A binder for this ArsR family transcriptional regulator from Bacillota faced a problem of mixed chemistry. The largely helical site placed aromatic and aliphatic side chains beside hydroxyl and charged groups, so a partner had to cover the former without stranding the latter away from water. The structures and changes in binding described here all came from computational prediction, and none was measured experimentally.

The target sequence was: MGNEHNALACGNFIEDSIDFDFYKALFDPVRSKILVYIASSGKKSVNEIAENFTQDRSVISRHLDLMSRYGIISKTKINRYVFYEVNSTFILDKFEETTENLKRLLEITKSK

The starting design, an 83-residue minibinder that met the site with its first two helices, was: MKKIEAVSEILKIVLEMDGDNEDKALQLQLLVLIALAVDPDGGEEIKEELKKMKKNSSGADKEKVDEALDVVEDFIERRKKKQ

Predicted complex (target, then binder):
Amino acid sequence: MGNEHNALACGNFIEDSIDFDFYKALFDPVRSKILVYIASSGKKSVNEIAENFTQDRSVISRHLDLMSRYGIISKTKINRYVFYEVNSTFILDKFEETTENLKRLLEITKSK
Amino acid sequence: MKKIEAVSEILKIVLEMDGDNEDKALQLQLLVLIALAVDPDGGEEIKEELKKMKKNSSGADKEKVDEALDVVEDFIERRKKKQ
């Protein structure tokens, strides 16, 4: 009971401490390529992105929508056009949270 | 925690992960671009961290780190020209 209780509590802490869904959204191979393109080129519309990728425009749009929901990219509407740019500050804040939580987790496991 | 320390830890994790070599190289480049977007003056610090990672790496991993170094070096050169 003690070891199972400690393992269960440690497992719940890990799930609360690391946003795995965020990292799955960030590190998908297609999404990573889109992000590198936008990060190196500046903000882009769906059409500009789709012109540089083999995926259909609808597939690109679904990737952009998913990344927007996780805060990875930001939408800016200028007139009737939508532009996307990488939300680098938010992503770095996530990295800081993750590394701080991992340090705390390592301290907990050392003390056991 | 400093933002550069957080980026460095995530870079190390990506390099150590099992995965396709093209994906790993792409992810390192992405992380560098994210860090430079937040701190455009941080290019030399990022370059030093990548050199440490390269020193401790072997084989194909050195090449992936070199690709990320190229991104940083290109960024630094472009900023010098604009200044």
């Amino acid at each position: 009971m003690g070891n199972e209780h400690n393992a269960l509590a440690c497992g719940n802490f890990i799930e609360d401490s690391i946003d795995f869904d965020f990292y799955k959204a960030l590190f998908d191979p297609v999404r990573s390529k889109i992000l590198v393109y936008i990060a190196s080129s500046g903000k882009k519309s769906v059409n500009e992105i789709a012109e540089n990728f083999t995926q259909d425009r609808s597939v690109i749009s679904r990737h952009l929508d998913l990344m927007s929901r996780y805060g990875i990219i930001s939408k800016t509407k200028i007139n009737r056009y939508v532009f996307y740019e990488v939300n680098s500050t938010f992503i770095l804040d996530k990295f800081e949270e993750t590394t701080e939580n991992l340090k705390r987790l390592l301290e907990i496991t050392k003390s056991k | 925690m400093k933002k550069i320390e957080a980026v460095s830890e995530i870079l190390k994790i990506v390099l150590e992960m099992d995965g396709d070599n093209e994906d790993k190289a792409l992810q390192l480049q992405l992380l560098v671009l994210i860090a430079l977007a937040v701190d455009p003056d941080g290019g030399e610090e990022i370059k030093e961290e990548l050199k440490k990672m390269k020193k401790n790496s072997s084989g194909a991993d050195k090449e992936k780190v070199d690709e990320a170094l190229d991104v940083v070096e290109d960024f630094i050169e472009r900023r010098k020209k604009k200044q």

The first mutant changed binder alanine 6 to serine and ranked far lower than the starting design. In the first helix, Ala6 had rested against target Phe95 and Glu96. A hydroxyl may have been costly to bury beside the aromatic ring, although the mutant could not be placed reliably enough to show this.

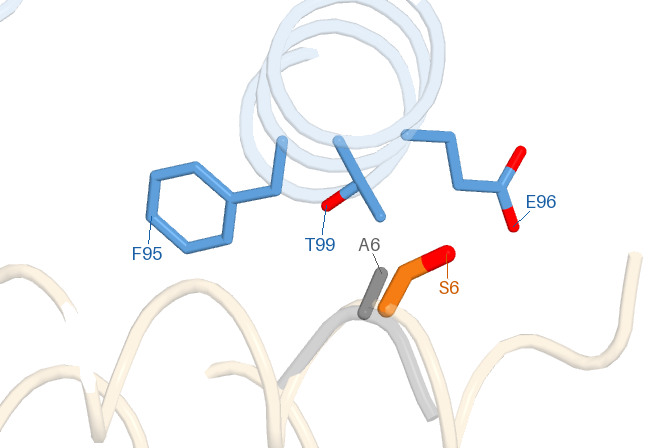
Binder alanine 6 to serine beside target Phe95, Glu96 and Thr99, with the old side chain gray, the new one orange and target residues blue. Throughout, dashed lines are the polar contacts of just the one model drawn; some don't hold up in repeat predictions, and the text doesn't count them.

Changing lysine 3 to glutamine, valine 14 to leucine and valine 38 to histidine together was predicted to destabilize the complex greatly. Binder Lys3 had formed salt bridges with target Asp93 and Glu96, while Val14 had touched target Phe27, and Val38 target Ser88 and Leu92. No dependable arrangement emerged, and the loss of charge could not be separated from the enlargement of the other two side chains.

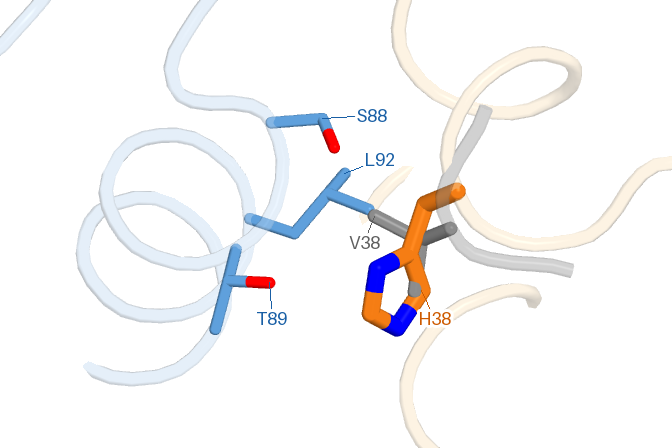
Binder valine 38 to histidine, with target Ser88, Thr89 and Leu92.

The edit of glutamine 27 to tryptophan, in the binder's second helix, also ranked far lower. Gln27 had lain against target Phe27 and hydrogen-bonded to its backbone. The mutant's binding mode was uncertain, but a rigid indole probably could not reproduce the geometry of the slender amide.

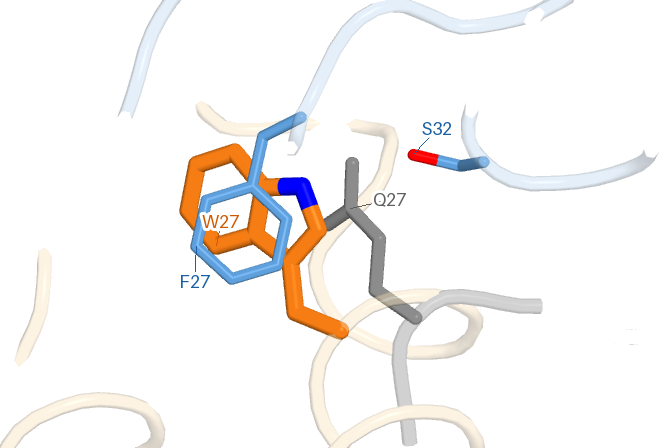
Binder glutamine 27 to tryptophan, with target Phe27 and Ser32.

A large predicted destabilization followed the change of alanine 37 to tyrosine. This second-helix alanine had only grazed target Ser88, and with tyrosine the binder found no convincing placement. A lightly used position, it seemed, did not necessarily offer room for a ring.

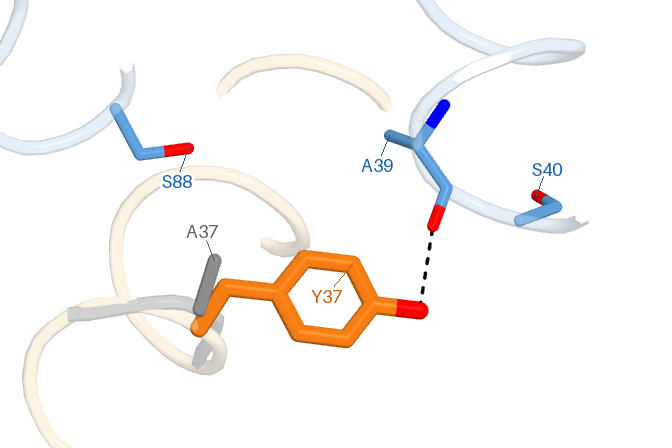
Binder alanine 37 to tyrosine, near target Ala39, Ser40 and Ser88.

With isoleucine 10 changed to methionine, the design ranked far higher. Ile10, in the first helix, had contacted target Phe95, whereas Met10 reached target Tyr23 as well. Its longer, unbranched chain and polarizable sulfur plausibly suited these aromatic neighbours. This mutant became the running best.

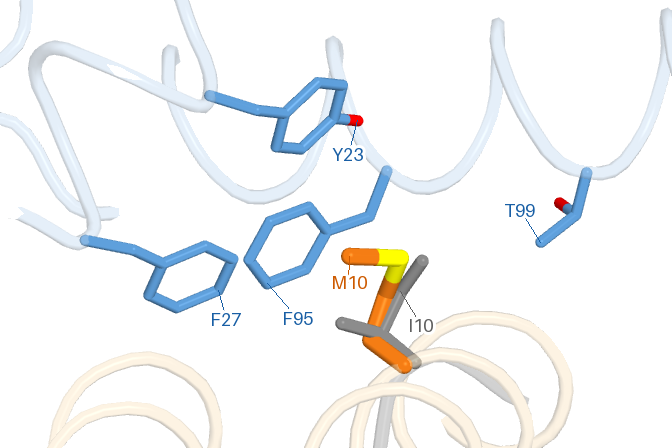
Binder isoleucine 10 to methionine, among target Tyr23, Phe27, Phe95 and Thr99.

On that background, changing valine 38 to isoleucine was predicted to destabilize the complex severely. Val38, in the second helix, had sat against target Ser88 and Leu92, but no trustworthy contacts could be assigned to its replacement. Since isoleucine added just one carbon, space there appeared limited.

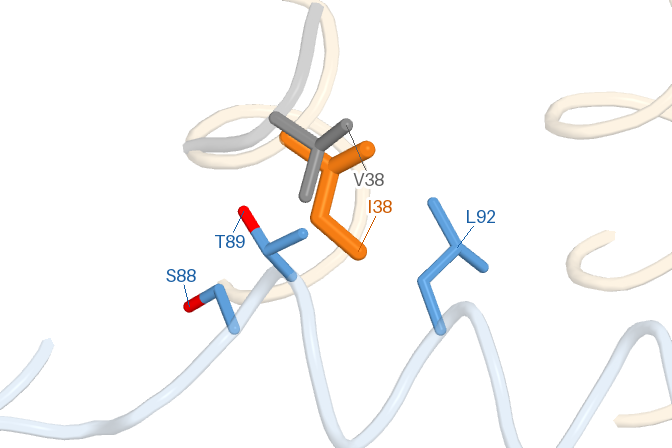
Binder valine 38 to isoleucine, laid onto the earlier design's pose beside target Ser88, Thr89 and Leu92.

Changing binder leucine 26 to aspartate left the ranking about the same. The leucine had spread from the second helix across target Ser32, Lys33 and Val36. Aspartate instead formed a salt bridge with Lys33, as did binder Glu22, while binder Leu30 lost touch with Val36. Charge pairing may have roughly repaid the lost packing, and the edit was not retained.

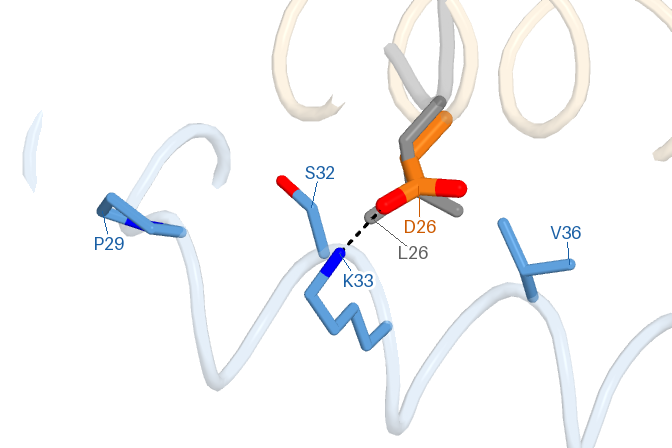
Binder leucine 26 to aspartate, with target Pro29, Ser32, Lys33 and Val36.

The glutamine 27 to leucine mutant ranked far below the running best. Leucine had no side-chain group to replace the hydrogen bond to the backbone of target Phe27, and the complex was poorly defined. Taken with tryptophan, this suggested that nonpolar surface could not substitute for the amide.

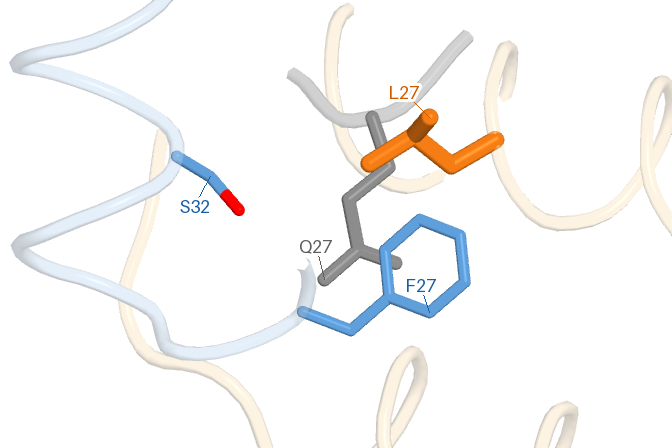
Binder glutamine 27 to leucine, with target Phe27 and Ser32.

Converting leucine 30 to isoleucine was predicted to be strongly destabilizing. Leu30 had extended from the second helix to target Leu35 and Val36, whereas its isomer gave no reliable docking geometry. With volume conserved, the likely difficulty was shape, as the branch had moved closer to the backbone.

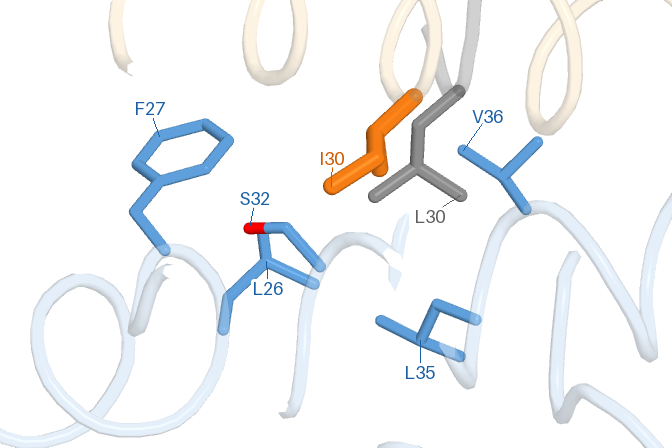
Binder leucine 30 to isoleucine, among target Leu26, Phe27, Ser32, Leu35 and Val36.

The edit of binder leucine 26 to threonine ranked higher and was carried forward. Thr26 kept contact with target Ser32 and Lys33 but gave up Val36. Meanwhile, binder Glu22 paired with Lys33, and binder Leu30 reached the target's own Leu26. A small polar residue may have suited these neighbours while preserving packing that aspartate had lost. The Glu22 salt bridge alone seemed insufficient, having also appeared with aspartate.

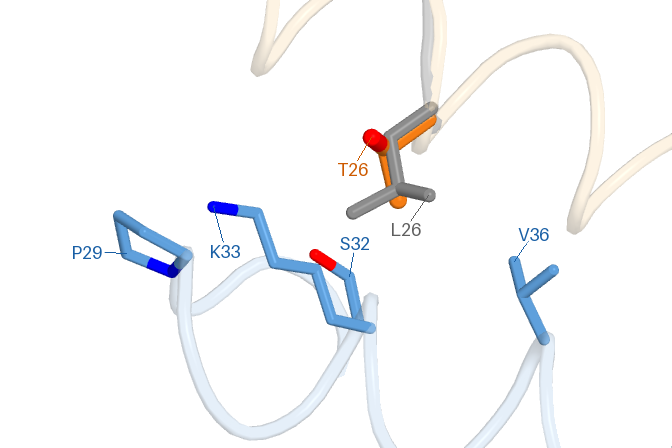
Binder leucine 26 to threonine, with target Pro29, Ser32, Lys33 and Val36.

Alanine 6 to serine, repeated on the new running best, ranked lower. This time serine was seen against target Phe95 and Glu96, just as alanine had been, so the contacts did not explain the decline. A penalty for shielding the hydroxyl from water would have fitted both serine mutants.

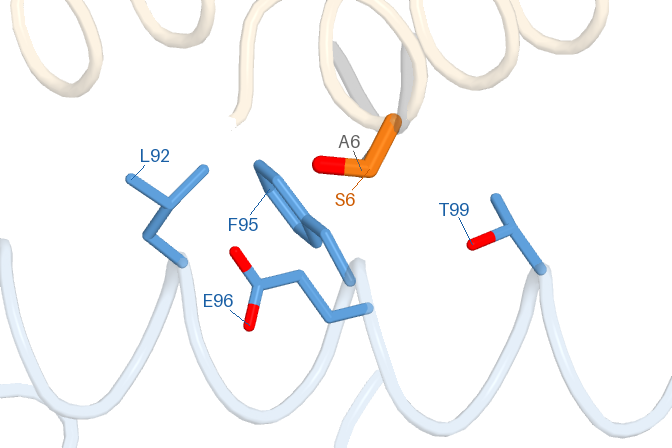
Binder alanine 6 to serine, with target Leu92, Phe95, Glu96 and Thr99.

A mutant combining leucine 30 to valine, isoleucine 34 to alanine and alanine 37 to serine was predicted to destabilize the complex greatly. Val30 lost target Leu26 and Val36, Ala34 scarcely reached the target Ser88 and Ile91 that isoleucine had covered, and binder Met10 lost a contact it had by then acquired with target Phe27. Ser37 gained a hydrogen bond to Ser88. Thinner packing along the second helix probably outweighed that bond, although this mutant isolated no single edit.

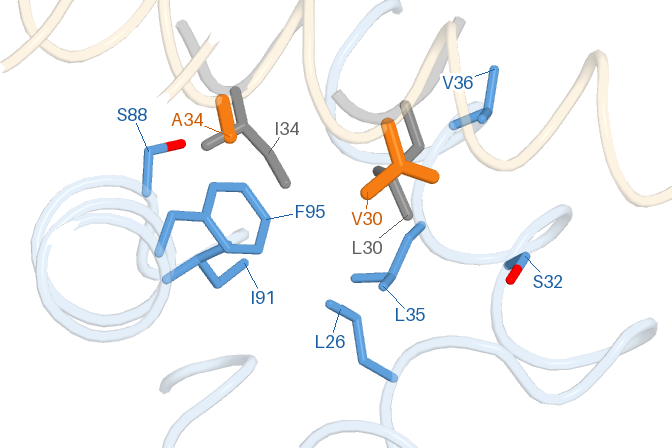
Binder leucine 30 to valine and isoleucine 34 to alanine, with target Leu26, Leu35, Val36, Ser88 and Ile91.

Shortening valine 38 to alanine made no appreciable difference to the ranking, and the running best stood. Ala38 retained target Leu92 but released Ser88, while binder Ile34 gained contact with Leu92, perhaps in compensation. The position thus appeared to tolerate losing bulk much better than gaining it.

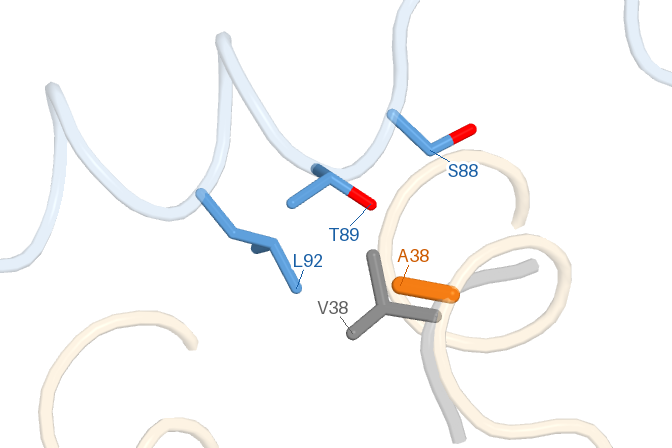
Binder valine 38 to alanine, with target Ser88, Thr89 and Leu92.

On its own, leucine 30 to valine ranked far lower. Valine touched target Phe27 and Ser32 but no longer Leu26, Leu35 or Val36, and binder Met10 again parted from Phe27. This edit was therefore sufficient for a large decline. Both valine and isoleucine, branched next to the backbone, seemed unable to fill the patch as leucine did.

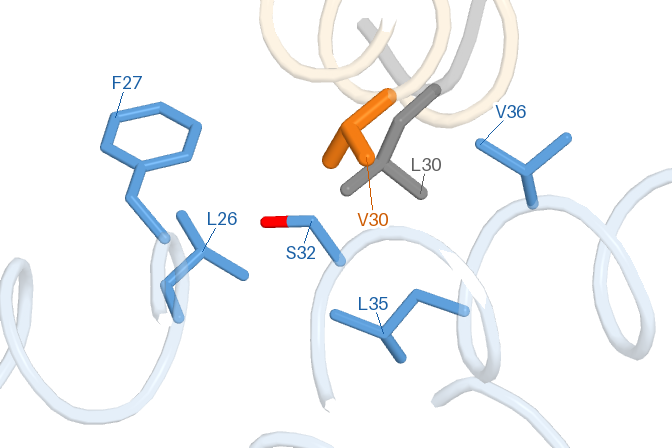
Binder leucine 30 to valine, among target Leu26, Phe27, Ser32, Leu35 and Val36.

Together, leucine 31 to isoleucine, alanine 37 to glycine and valine 38 to alanine were predicted to stabilize the complex, and all three entered the running best. These second-helix positions kept their target partners: Ile31 met Phe27 and Phe95, Gly37 brushed Ser88, and Ala38 met Ser88 and Leu92. The contacts thus offered no explanation. Ala38 alone had been neutral, which pointed to the other edits or to the combination.

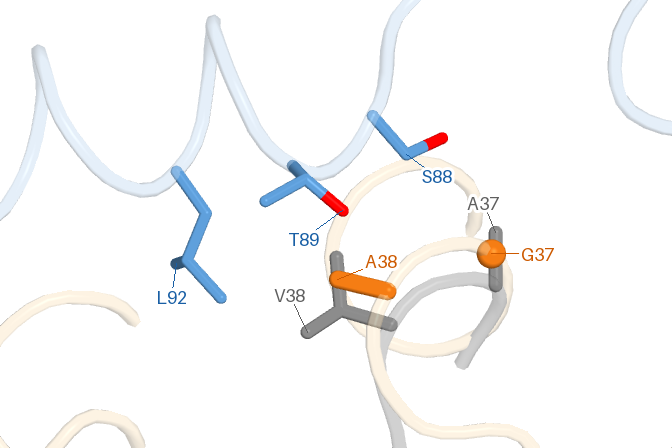
Binder valine 38 to alanine and alanine 37 to glycine, with target Ser88, Thr89 and Leu92.

The leucine 33 to tryptophan mutant ranked about level with the running best and was set aside. From the second helix, Leu33 had covered target Val36, Ala39 and Ser40, of which tryptophan kept Ala39 and Ser40. The position was perhaps open enough to accept a large ring without profiting from it.

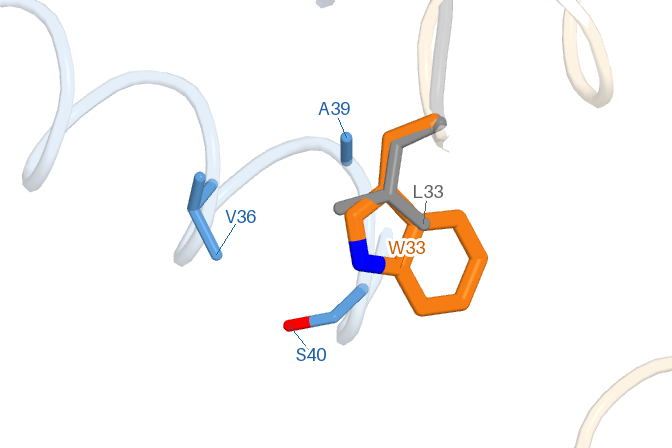
Binder leucine 33 to tryptophan, with target Val36, Ala39 and Ser40.

Predicted stability was essentially unchanged by methionine 1 to lysine, which was not kept. Met1, in the binder's terminal loop, had touched target Thr99, while lysine found no lasting partner. That contact, at a presumably mobile chain end, appeared to contribute little.

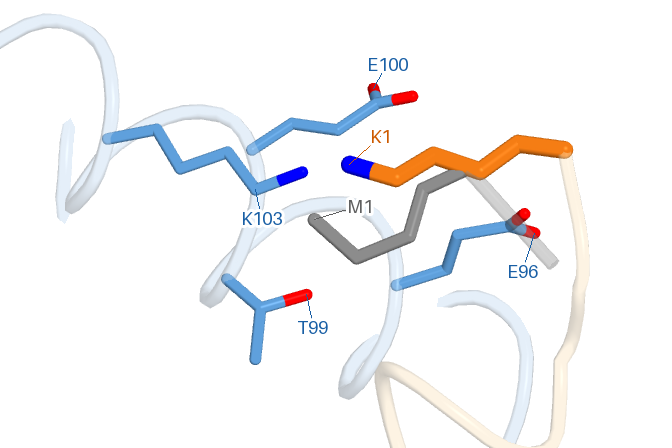
Binder methionine 1 to lysine, near target Glu96, Thr99, Glu100 and Lys103.

Reverting threonine 26 to leucine, isoleucine 31 to leucine and alanine 38 to valine gave a mutant that ranked lower. Binder Leu26 regained target Val36 and Val38 kept alanine's partners, but binder Leu31 and Met10 both lost target Phe27. The salt bridge from binder Glu22 to target Lys33 also disappeared, as did the contact of binder Asp23 with target Pro29. These losses plausibly caused the decline, though none could be assigned to one edit.

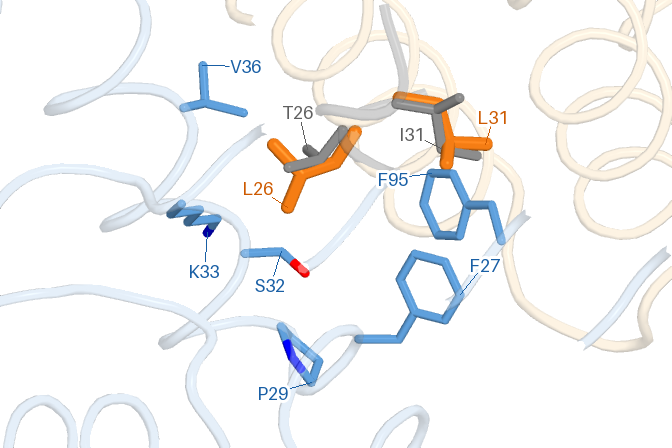
Binder threonine 26 to leucine and isoleucine 31 to leucine, with target Phe27, Pro29, Lys33, Val36 and Phe95.

The best design overall carried Met10, Thr26, Ile31, Gly37 and Ala38. It ranked far higher than the start, and its interface was modelled with confidence.

Its sequence was: MKKIEAVSEMLKIVLEMDGDNEDKATQLQLIVLIALGADPDGGEEIKEELKKMKKNSSGADKEKVDEALDVVEDFIERRKKKQ

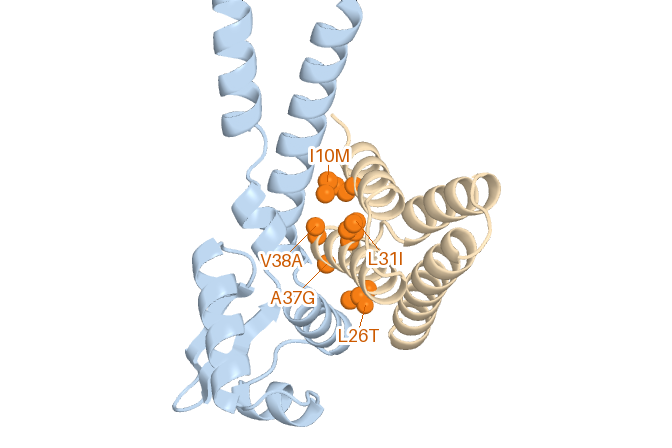
The whole final complex, with the target pale blue, the binder pale orange and side chains differing from the start as orange spheres.

The predictions favoured a binder with a closely fitted nonpolar centre. Flexible methionine at position 10 reached target Tyr23, Phe27 and Phe95, and leucine at 30 covered target Leu26, Phe27, Leu35 and Val36. Aliphatic residues at 31 and 34 completed this surface, although neither was tested alone. Polar groups were favoured in specific places: glutamine at 27 for the backbone of target Phe27, and threonine at 26 beside target Ser32 and Lys33. Salt bridges from binder Lys3 to target Glu96 and from binder Glu22 to target Lys33 flanked the centre, their separate value unknown.

The predictions disfavoured serine in place of alanine at 6, nonpolar replacements at 27, branching next to the backbone at 30, and added bulk at 37 or 38, where small side chains fitted best. Positions 1 and 33 were indifferent to the substitutions tried. Across the site, predicted binding appeared to depend more on the shape and reach of each side chain than on hydrophobicity alone.